# Redesigning a nanobody against bile acid 7-alpha-dehydratase

The surface this nanobody covers on bacterial bile acid 7-alpha-dehydratase consists of a strand and the helix that follows it. Both mix greasy side chains with charged ones, including several lysines. The strand also offers backbone groups for hydrogen bonding.

The target sequence: MSIEELYDRTYIKELFDRVSVLGDKKDFHAQVQLFTENAVSESYAGGKQILKLEGRTEMEKGFKIFLSKIETVYHFNGQQIVDLDGDAAHGTCYCLITLIGNDGGQKTRTTIGAIYKDDYVRENSQWLIAKRRGIFDWQEKHNV

The starting nanobody: EVQLVESGGGLVQAGGSLRLSCVASGILTDSLFMAWYRQPPGNERDWVATIFEDIPSYADSVKGRFTVSRDNAKNTLYLQMNSLEPEDTATYYCWDVLRDIWGQGTLVTVSS

Here is the predicted structure of the unmutated complex.
Amino acid sequence: MSIEELYDRTYIKELFDRVSVLGDKKDFHAQVQLFTENAVSESYAGGKQILKLEGRTEMEKGFKIFLSKIETVYHFNGQQIVDLDGDAAHGTCYCLITLIGNDGGQKTRTTIGAIYKDDYVRENSQWLIAKRRGIFDWQEKHNV
Amino acid sequence: EVQLVESGGGLVQAGGSLRLSCVASGILTDSLFMAWYRQPPGNERDWVATIFEDIPSYADSVKGRFTVSRDNAKNTLYLQMNSLEPEDTATYYCWDVLRDIWGQGTLVTVSS
Repeated sequence: MSIEELYDRTYIKELFDRVSVLGDKKDFHAQVQLFTENAVSESYAGGKQILKLEGRTEMEKGFKIFLSKIETVYHFNGQQIVDLDGDAAHGTCYCLITLIGNDGGQKTRTTIGAIYKDDYVRENSQWLIAKRRGIFDWQEKHNV
Repeated sequence: EVQLVESGGGLVQAGGSLRLSCVASGILTDSLFMAWYRQPPGNERDWVATIFEDIPSYADSVKGRFTVSRDNAKNTLYLQMNSLEPEDTATYYCWDVLRDIWGQGTLVTVSS
């Protein structure tokens, strides 16, 4: 593995984590800048597609609508495998998501087991996400 | 308990239009995340459209022909289907995504 490949893999790992940190901070405008201008975000739950957001404007609005109502968001990113091919890459990463929110006046904690399948591209010496497929495999909700 | 009831299905010729309705009964709550699915004869359910608050999204096969919308005052989700094709023949279901509640379905048949 070359030094250049190691740099790219490290960059992509940090890119993936920065998307999560910005979402947790609810800085959705900064978050969508880590995606290409015409990026696509697809979401699946229970094996079913539930949402498709196209472009930064739609993604920023959609992320804001969902996450702004959540009191606390933590993405704990785990195993990541990245296939690099020059200026393109594809990654699979596990994420355990914790959401603290309110459901009808009751404070709740939701835990979501997720897998992100992301397509990455290098643009102007930066790695960006061109396509994200979020697969939300299971969840648990508890009163707190 | 909340129940979802679809209506507006029927027989229509290709090129025609139908509007499906899905009425939520029971306790009125804002549902941020509603979807339409369809099950063609002999096939699995396919995603058609989602409305996430005021953001619609569509499967590629229906984009430009179908419009999802809702009227919160009536607790009703709509699917306006234009330029119908025989391949649109299916039972159409509405789905409250967060509550994981499905309607009973309404049959749409598009003839050649």

Residues are numbered sequentially along each chain, not by an antibody scheme. All the structures and binding changes here are a computer model's predictions, not laboratory observations.

At the start, the binder's framework, CDR1 and CDR3 lie against the target's strand, from Lys48 to Glu54. CDR2 touches both that strand and the helix around Lys61 and Ile65. Each design is made from the best one so far, called the working design, and compared with it.

## T50V and D54K

Both replacements fall in CDR2. The binder's Thr50 packs against the target's Ile50 and hydrogen bonds to its backbone, while the binder's Asp54 forms a salt bridge with the target's Lys61.

According to the prediction, the pair makes the binder far worse at holding the target. No reliable binding pose emerges. Valine has threonine's shape without its hydroxyl, and lysine would put a positive charge beside Lys61. Either could be responsible, and the starting sequence remains the working design.

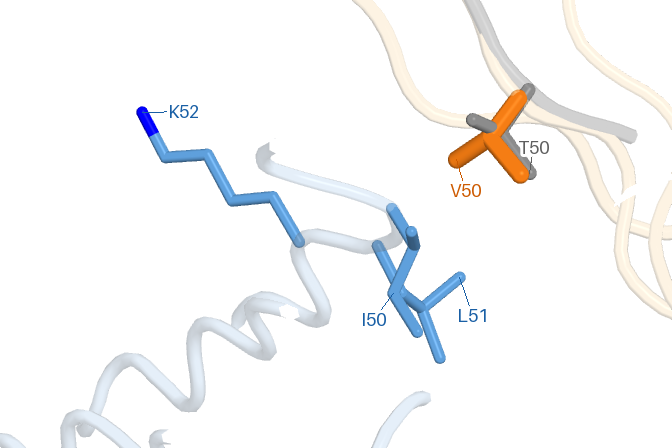
T50V near the target's Ile50, Leu51 and Lys52, with the variant laid onto the earlier pose, the old side chain gray, the new one orange and target residues blue. Throughout, dashed lines are the polar contacts of just the one model drawn; the text counts only contacts that most of the models share.

## I55L

The binder's Ile55, in CDR2, rests against Lys61 and Ile65 on the target's helix. Leucine is the same size but branches one carbon farther from the backbone.

The predicted call is a large gain in binding. Leu55 touches the same residues, so the contacts alone do not explain it. Perhaps its shape fits the helix or the binder's own loop more comfortably. I55L joins the working design.

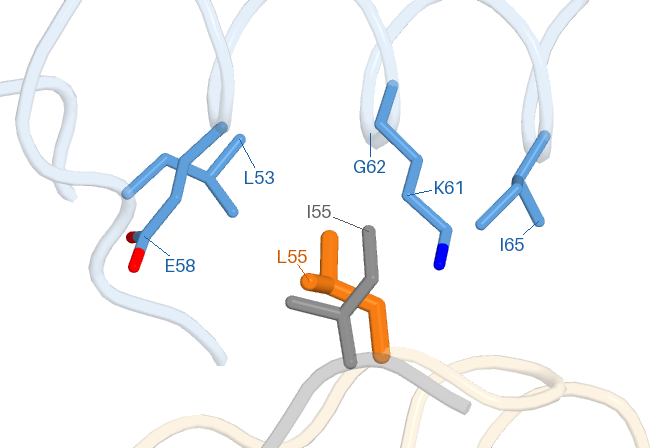
I55L beside the target's Glu58, Lys61, Gly62 and Ile65.

## F52Y and W95Y

In CDR2, the binder's Phe52 covers a greasy patch formed by the target's Leu51, Gly62, Ile65 and Phe66. In CDR3, Trp95 leans on the target's Lys48 and Ile50.

The two tyrosines together give a better predicted binder. Tyr52 keeps only Ile65 and Phe66 as partners. Tyr95 gives up Ile50, but lies against Lys48 and hydrogen bonds to it. This design cannot separate their effects, and both are carried forward.

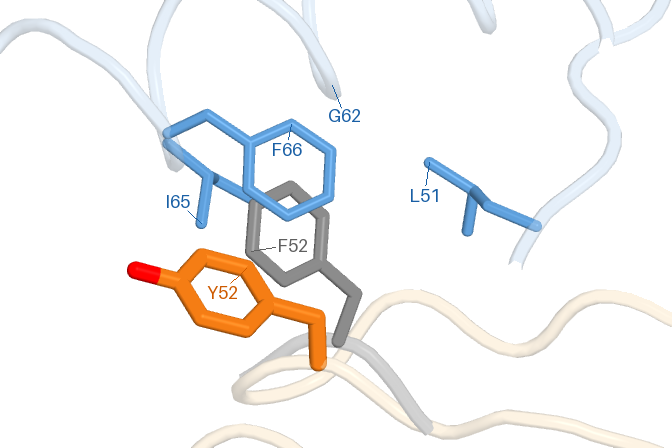
F52Y among the target's Leu51, Gly62, Ile65 and Phe66.

## Y95W

This design restores tryptophan in place of the binder's Tyr95, which packs and hydrogen bonds with the target's Lys48. Tyr52 stays.

The binder carrying Y95W is predicted to fall far short of the working design. Trp95 regains Ile50 and still touches Lys48, but makes no hydrogen bond. Its larger double ring may fit this spot poorly. Since only position 95 changes, the previous gain probably came from W95Y rather than F52Y. Tyr95 is retained.

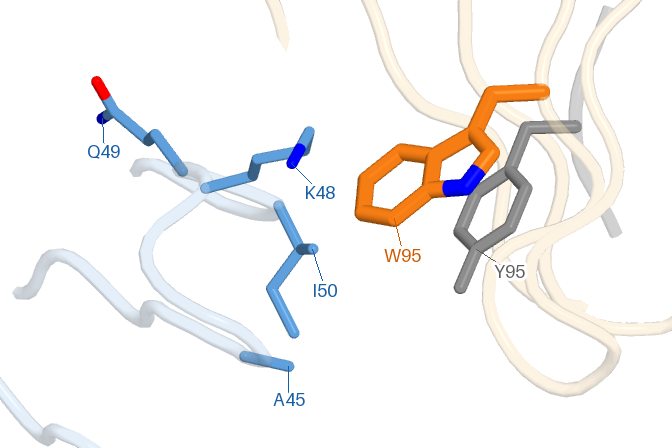
Y95W near the target's Ala45, Lys48, Gln49 and Ile50.

## Y95S

Serine keeps a hydroxyl at binder position 95 but removes the ring that lies along the target's Lys48.

The model expects Y95S to weaken the binder's hold. Ser95 makes no lasting contact with the target. Elsewhere, the binder's Thr50 picks up packing against Ile50, and Leu55 loses Ile65. Serine is probably too short to reach the lysine, so the working design keeps tyrosine.

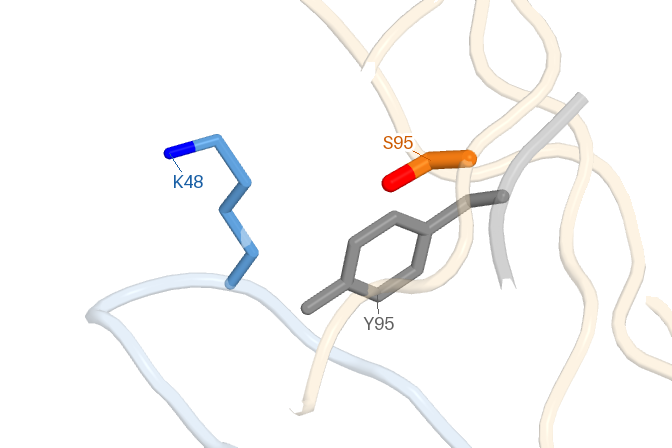
Y95S and the target's Lys48.

## Y52L

The binder's Tyr52 sits against Ile65 and Phe66 of the target's helix. Leucine is smaller and entirely nonpolar.

For Y52L, the prediction is enhanced binding. Leu52 contacts Gly62 and Ile65, the binder's Phe33 and Thr50 both gain contact with the target's Leu51, and Leu55 comes away from Ile65. A slimmer side chain with no hydroxyl plausibly suits the greasy patch and lets its neighbours settle against the strand. The working design now carries Leu52, Leu55 and Tyr95.

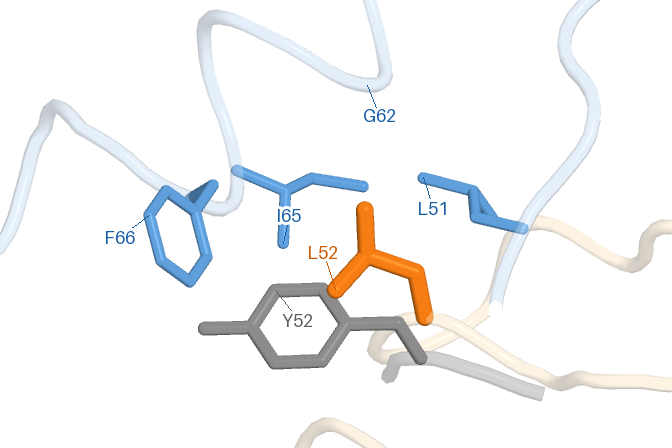
Y52L among the target's Leu51, Gly62, Ile65 and Phe66.

## L55P

The binder's Leu55 now rests on the target's Lys61. Proline ties the side chain back onto the main chain.

The result is a much worse predicted binder, and the model cannot place it on the target with confidence. Proline restricts the backbone and removes its amide hydrogen, which may distort CDR2. Leu55 stays.

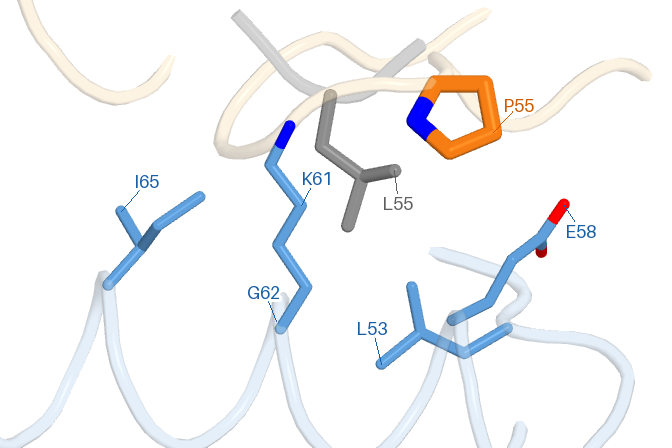
L55P, laid onto the earlier pose, near the target's Glu58, Lys61, Gly62 and Ile65.

## E53D

In the working design, Glu53 of CDR2 touches the target's Ile65 and forms a salt bridge with Lys69, in the loop beyond the helix. Aspartate keeps the charge on a shorter arm.

With E53D, the binder roughly matches the working design in predicted binding. Asp53 still touches Ile65 but loses the salt bridge, suggesting that this ion pair adds little. The working design is unchanged.

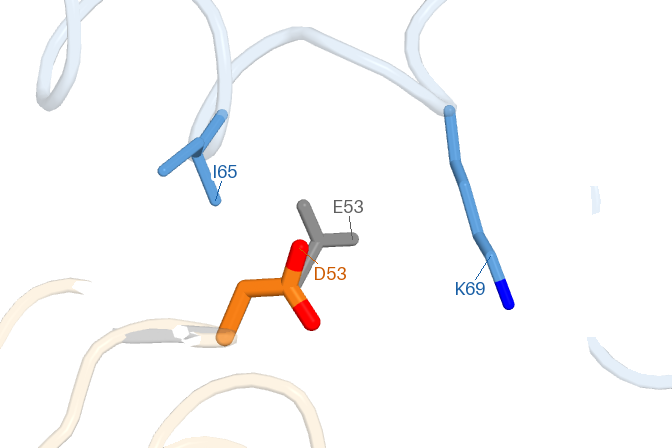
E53D with the target's Ile65 and Lys69.

## L52M

Methionine, longer and more flexible, replaces the binder's Leu52, which contacts the target's Gly62 and Ile65.

By the prediction, L52M leaves the binder about as good at holding the target. Met52 keeps those contacts and also reaches Leu51 and Phe66. The extra coverage may be offset by the cost of fixing a flexible chain in place. Leucine remains.

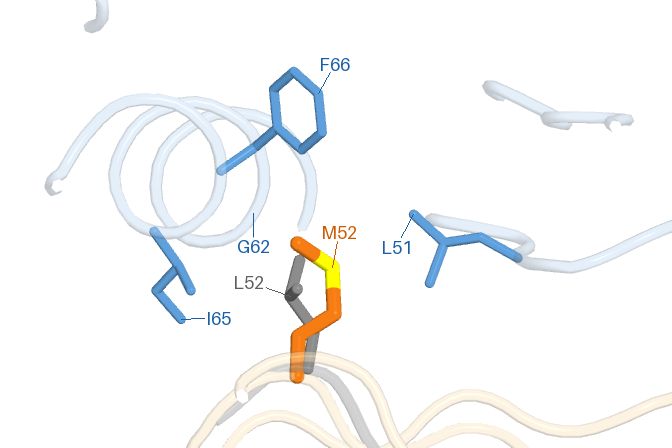
L52M among the target's Leu51, Gly62, Ile65 and Phe66.

## T50Y and E53W

Large aromatics replace two CDR2 residues. The binder's Thr50 hydrogen bonds to the backbone of the target's Ile50 and touches Leu51, while Glu53 meets Ile65 and Lys69.

The computed verdict is sharply reduced binding, with no dependable pose. Tyrosine may be too bulky for threonine's place against the strand, though tryptophan could also be at fault. Neither is kept.

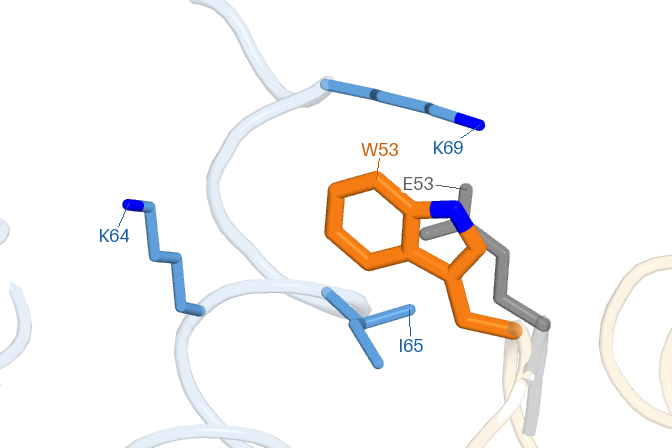
E53W, laid onto the earlier pose, near the target's Lys64, Ile65 and Lys69.

## Y95F

Phenylalanine preserves the ring of the binder's Tyr95 but lacks the hydroxyl that hydrogen bonds to the target's Lys48.

Y95F brings essentially no change in predicted binding. Phe95 still packs against Lys48, so the hydrogen bond appears dispensable. Taken with serine and tryptophan, this suggests that what counts is a single aromatic ring of the right size lying along the lysine. The working design keeps Tyr95.

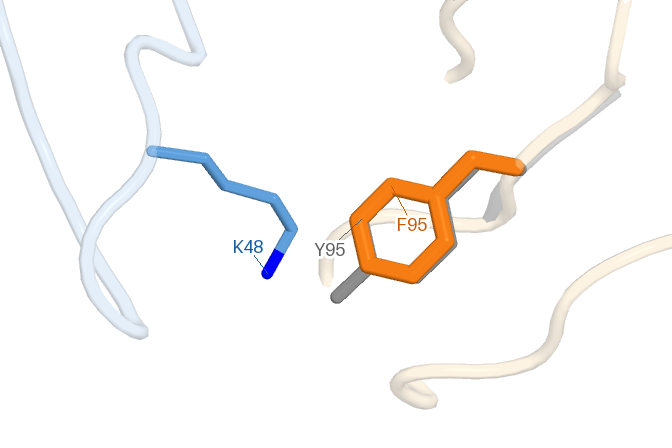
Y95F beside the target's Lys48.

## L52A and D54M

This design shrinks the binder's Leu52, which lies on the target's Gly62 and Ile65, and removes the charge of Asp54, which pairs with Lys61.

The double replacement is predicted to underperform the working design by a wide margin. The binder adopts a different pose, with Ala52 against Phe66 and Met54 against Lys69. Losing both greasy bulk and a salt bridge probably leaves CDR2 poorly anchored, but their shares are unknown. Both replacements are dropped.

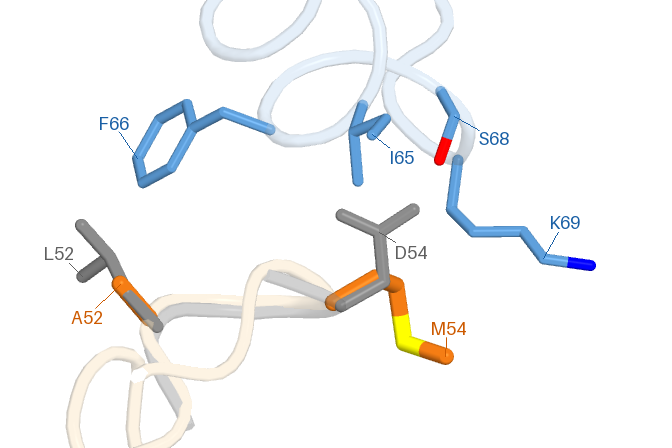
L52A and D54M near the target's Ile65, Phe66, Ser68 and Lys69, with the old binder laid onto the new pose.

## S57R

The binder's Ser57, in CDR2, hydrogen bonds to the backbone of the target's Lys52. Arginine is much longer and positively charged.

The prediction has S57R making the binder far worse at holding the target. Yet Arg57 keeps the backbone bond, packs against Leu51, Leu53 and Glu58, and forms salt bridges with Glu54 and Glu58. The binder's Trp47 loses Ile50, and its Asp60 is no longer close to the like-charged Glu54. These contacts do not readily explain the drop, though the added bulk may crowd the interface. Ser57 stays.

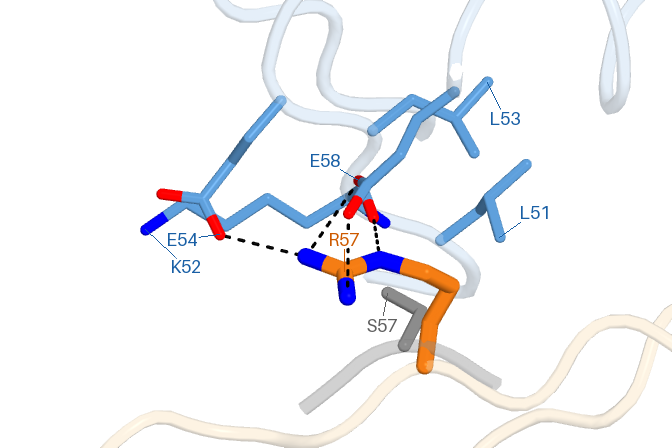
S57R among the target's Leu51, Lys52, Leu53, Glu54 and Glu58.

## E53W and L55S

Tryptophan replaces the binder's Glu53, which meets the target's Ile65 and Lys69, and serine replaces Leu55, which packs on Lys61.

The model calls this a large loss of binding. Trp53 lies against Ile65 and Lys69, and Ser55 hydrogen bonds to Lys61. However, the binder's Asp54 loses its salt bridge, and Tyr95 parts from Lys48 altogether. The disturbance seems to spread across the interface, though it cannot be assigned to either replacement alone. The working design stands.

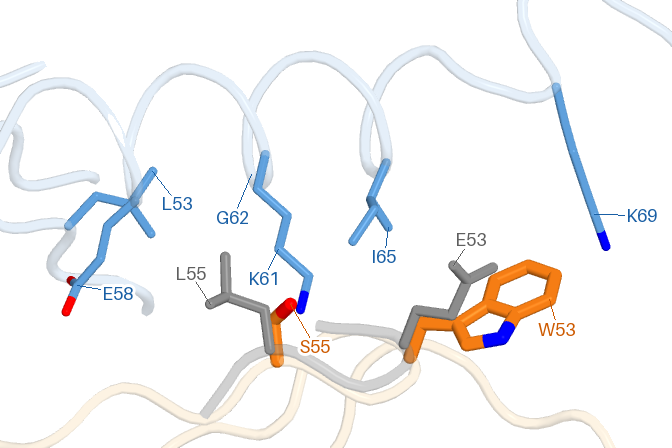
L55S and E53W near the target's Lys61, Gly62, Ile65 and Lys69.

## S57Y

Tyrosine puts a large, uncharged side chain where the binder's Ser57 bonds to the backbone of the target's Lys52.

Carrying S57Y, the binder trails far behind the working design in predicted binding. Tyr57 packs against Leu51, Leu53 and Glu58 but loses the backbone bond. The binder's Leu55 regains Ile65, while Asp54 loses Lys61. Since arginine fares badly even with the backbone bond intact, size is the likelier shared problem. S57Y is not kept.

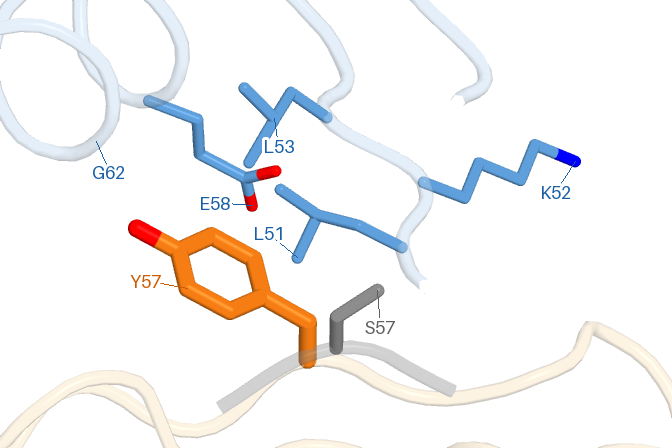
S57Y among the target's Leu51, Lys52, Leu53, Glu58 and Gly62.

## What this target wants

The best design overall carries F52L, I55L and W95Y relative to the start. It is predicted to bind far better than the starting nanobody, with a confidently modelled interface.

Its sequence: EVQLVESGGGLVQAGGSLRLSCVASGILTDSLFMAWYRQPPGNERDWVATILEDLPSYADSVKGRFTVSRDNAKNTLYLQMNSLEPEDTATYYCYDVLRDIWGQGTLVTVSS

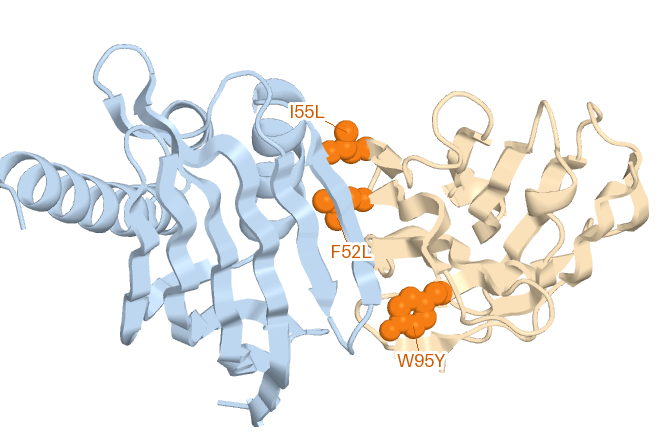
The whole final complex, with the target pale blue, the binder pale orange and the side chains that differ from the start as orange spheres.

Along the target's strand, the predictions favor a single aromatic ring, tyrosine or phenylalanine, at binder position 95 against Lys48. They also favor a small serine at 57, bonded to the backbone. The binder's Tyr37 and Thr50 bond to that backbone too, while Phe33, Trp47, Val97 and Trp102 supply packing, and Asp60 and Lys63 pair with the target's Lys52 and Glu54. Of these supporting residues only Thr50 is varied here, and never alone.

On the helix, the predictions favor a medium-sized nonpolar residue, leucine or methionine, at binder position 52, and leucine at 55. Position 53 accepts either acidic residue. Asp54 opposite the target's Lys61 looks worth keeping, although it too is replaced only alongside another change.

They disfavor tryptophan or serine at 95, proline at 55, bulky residues at 57, and the paired replacements that remove Thr50 or Asp54 or introduce Trp53. On this surface, a side chain of the right size and shape appears to matter more than extra contacts.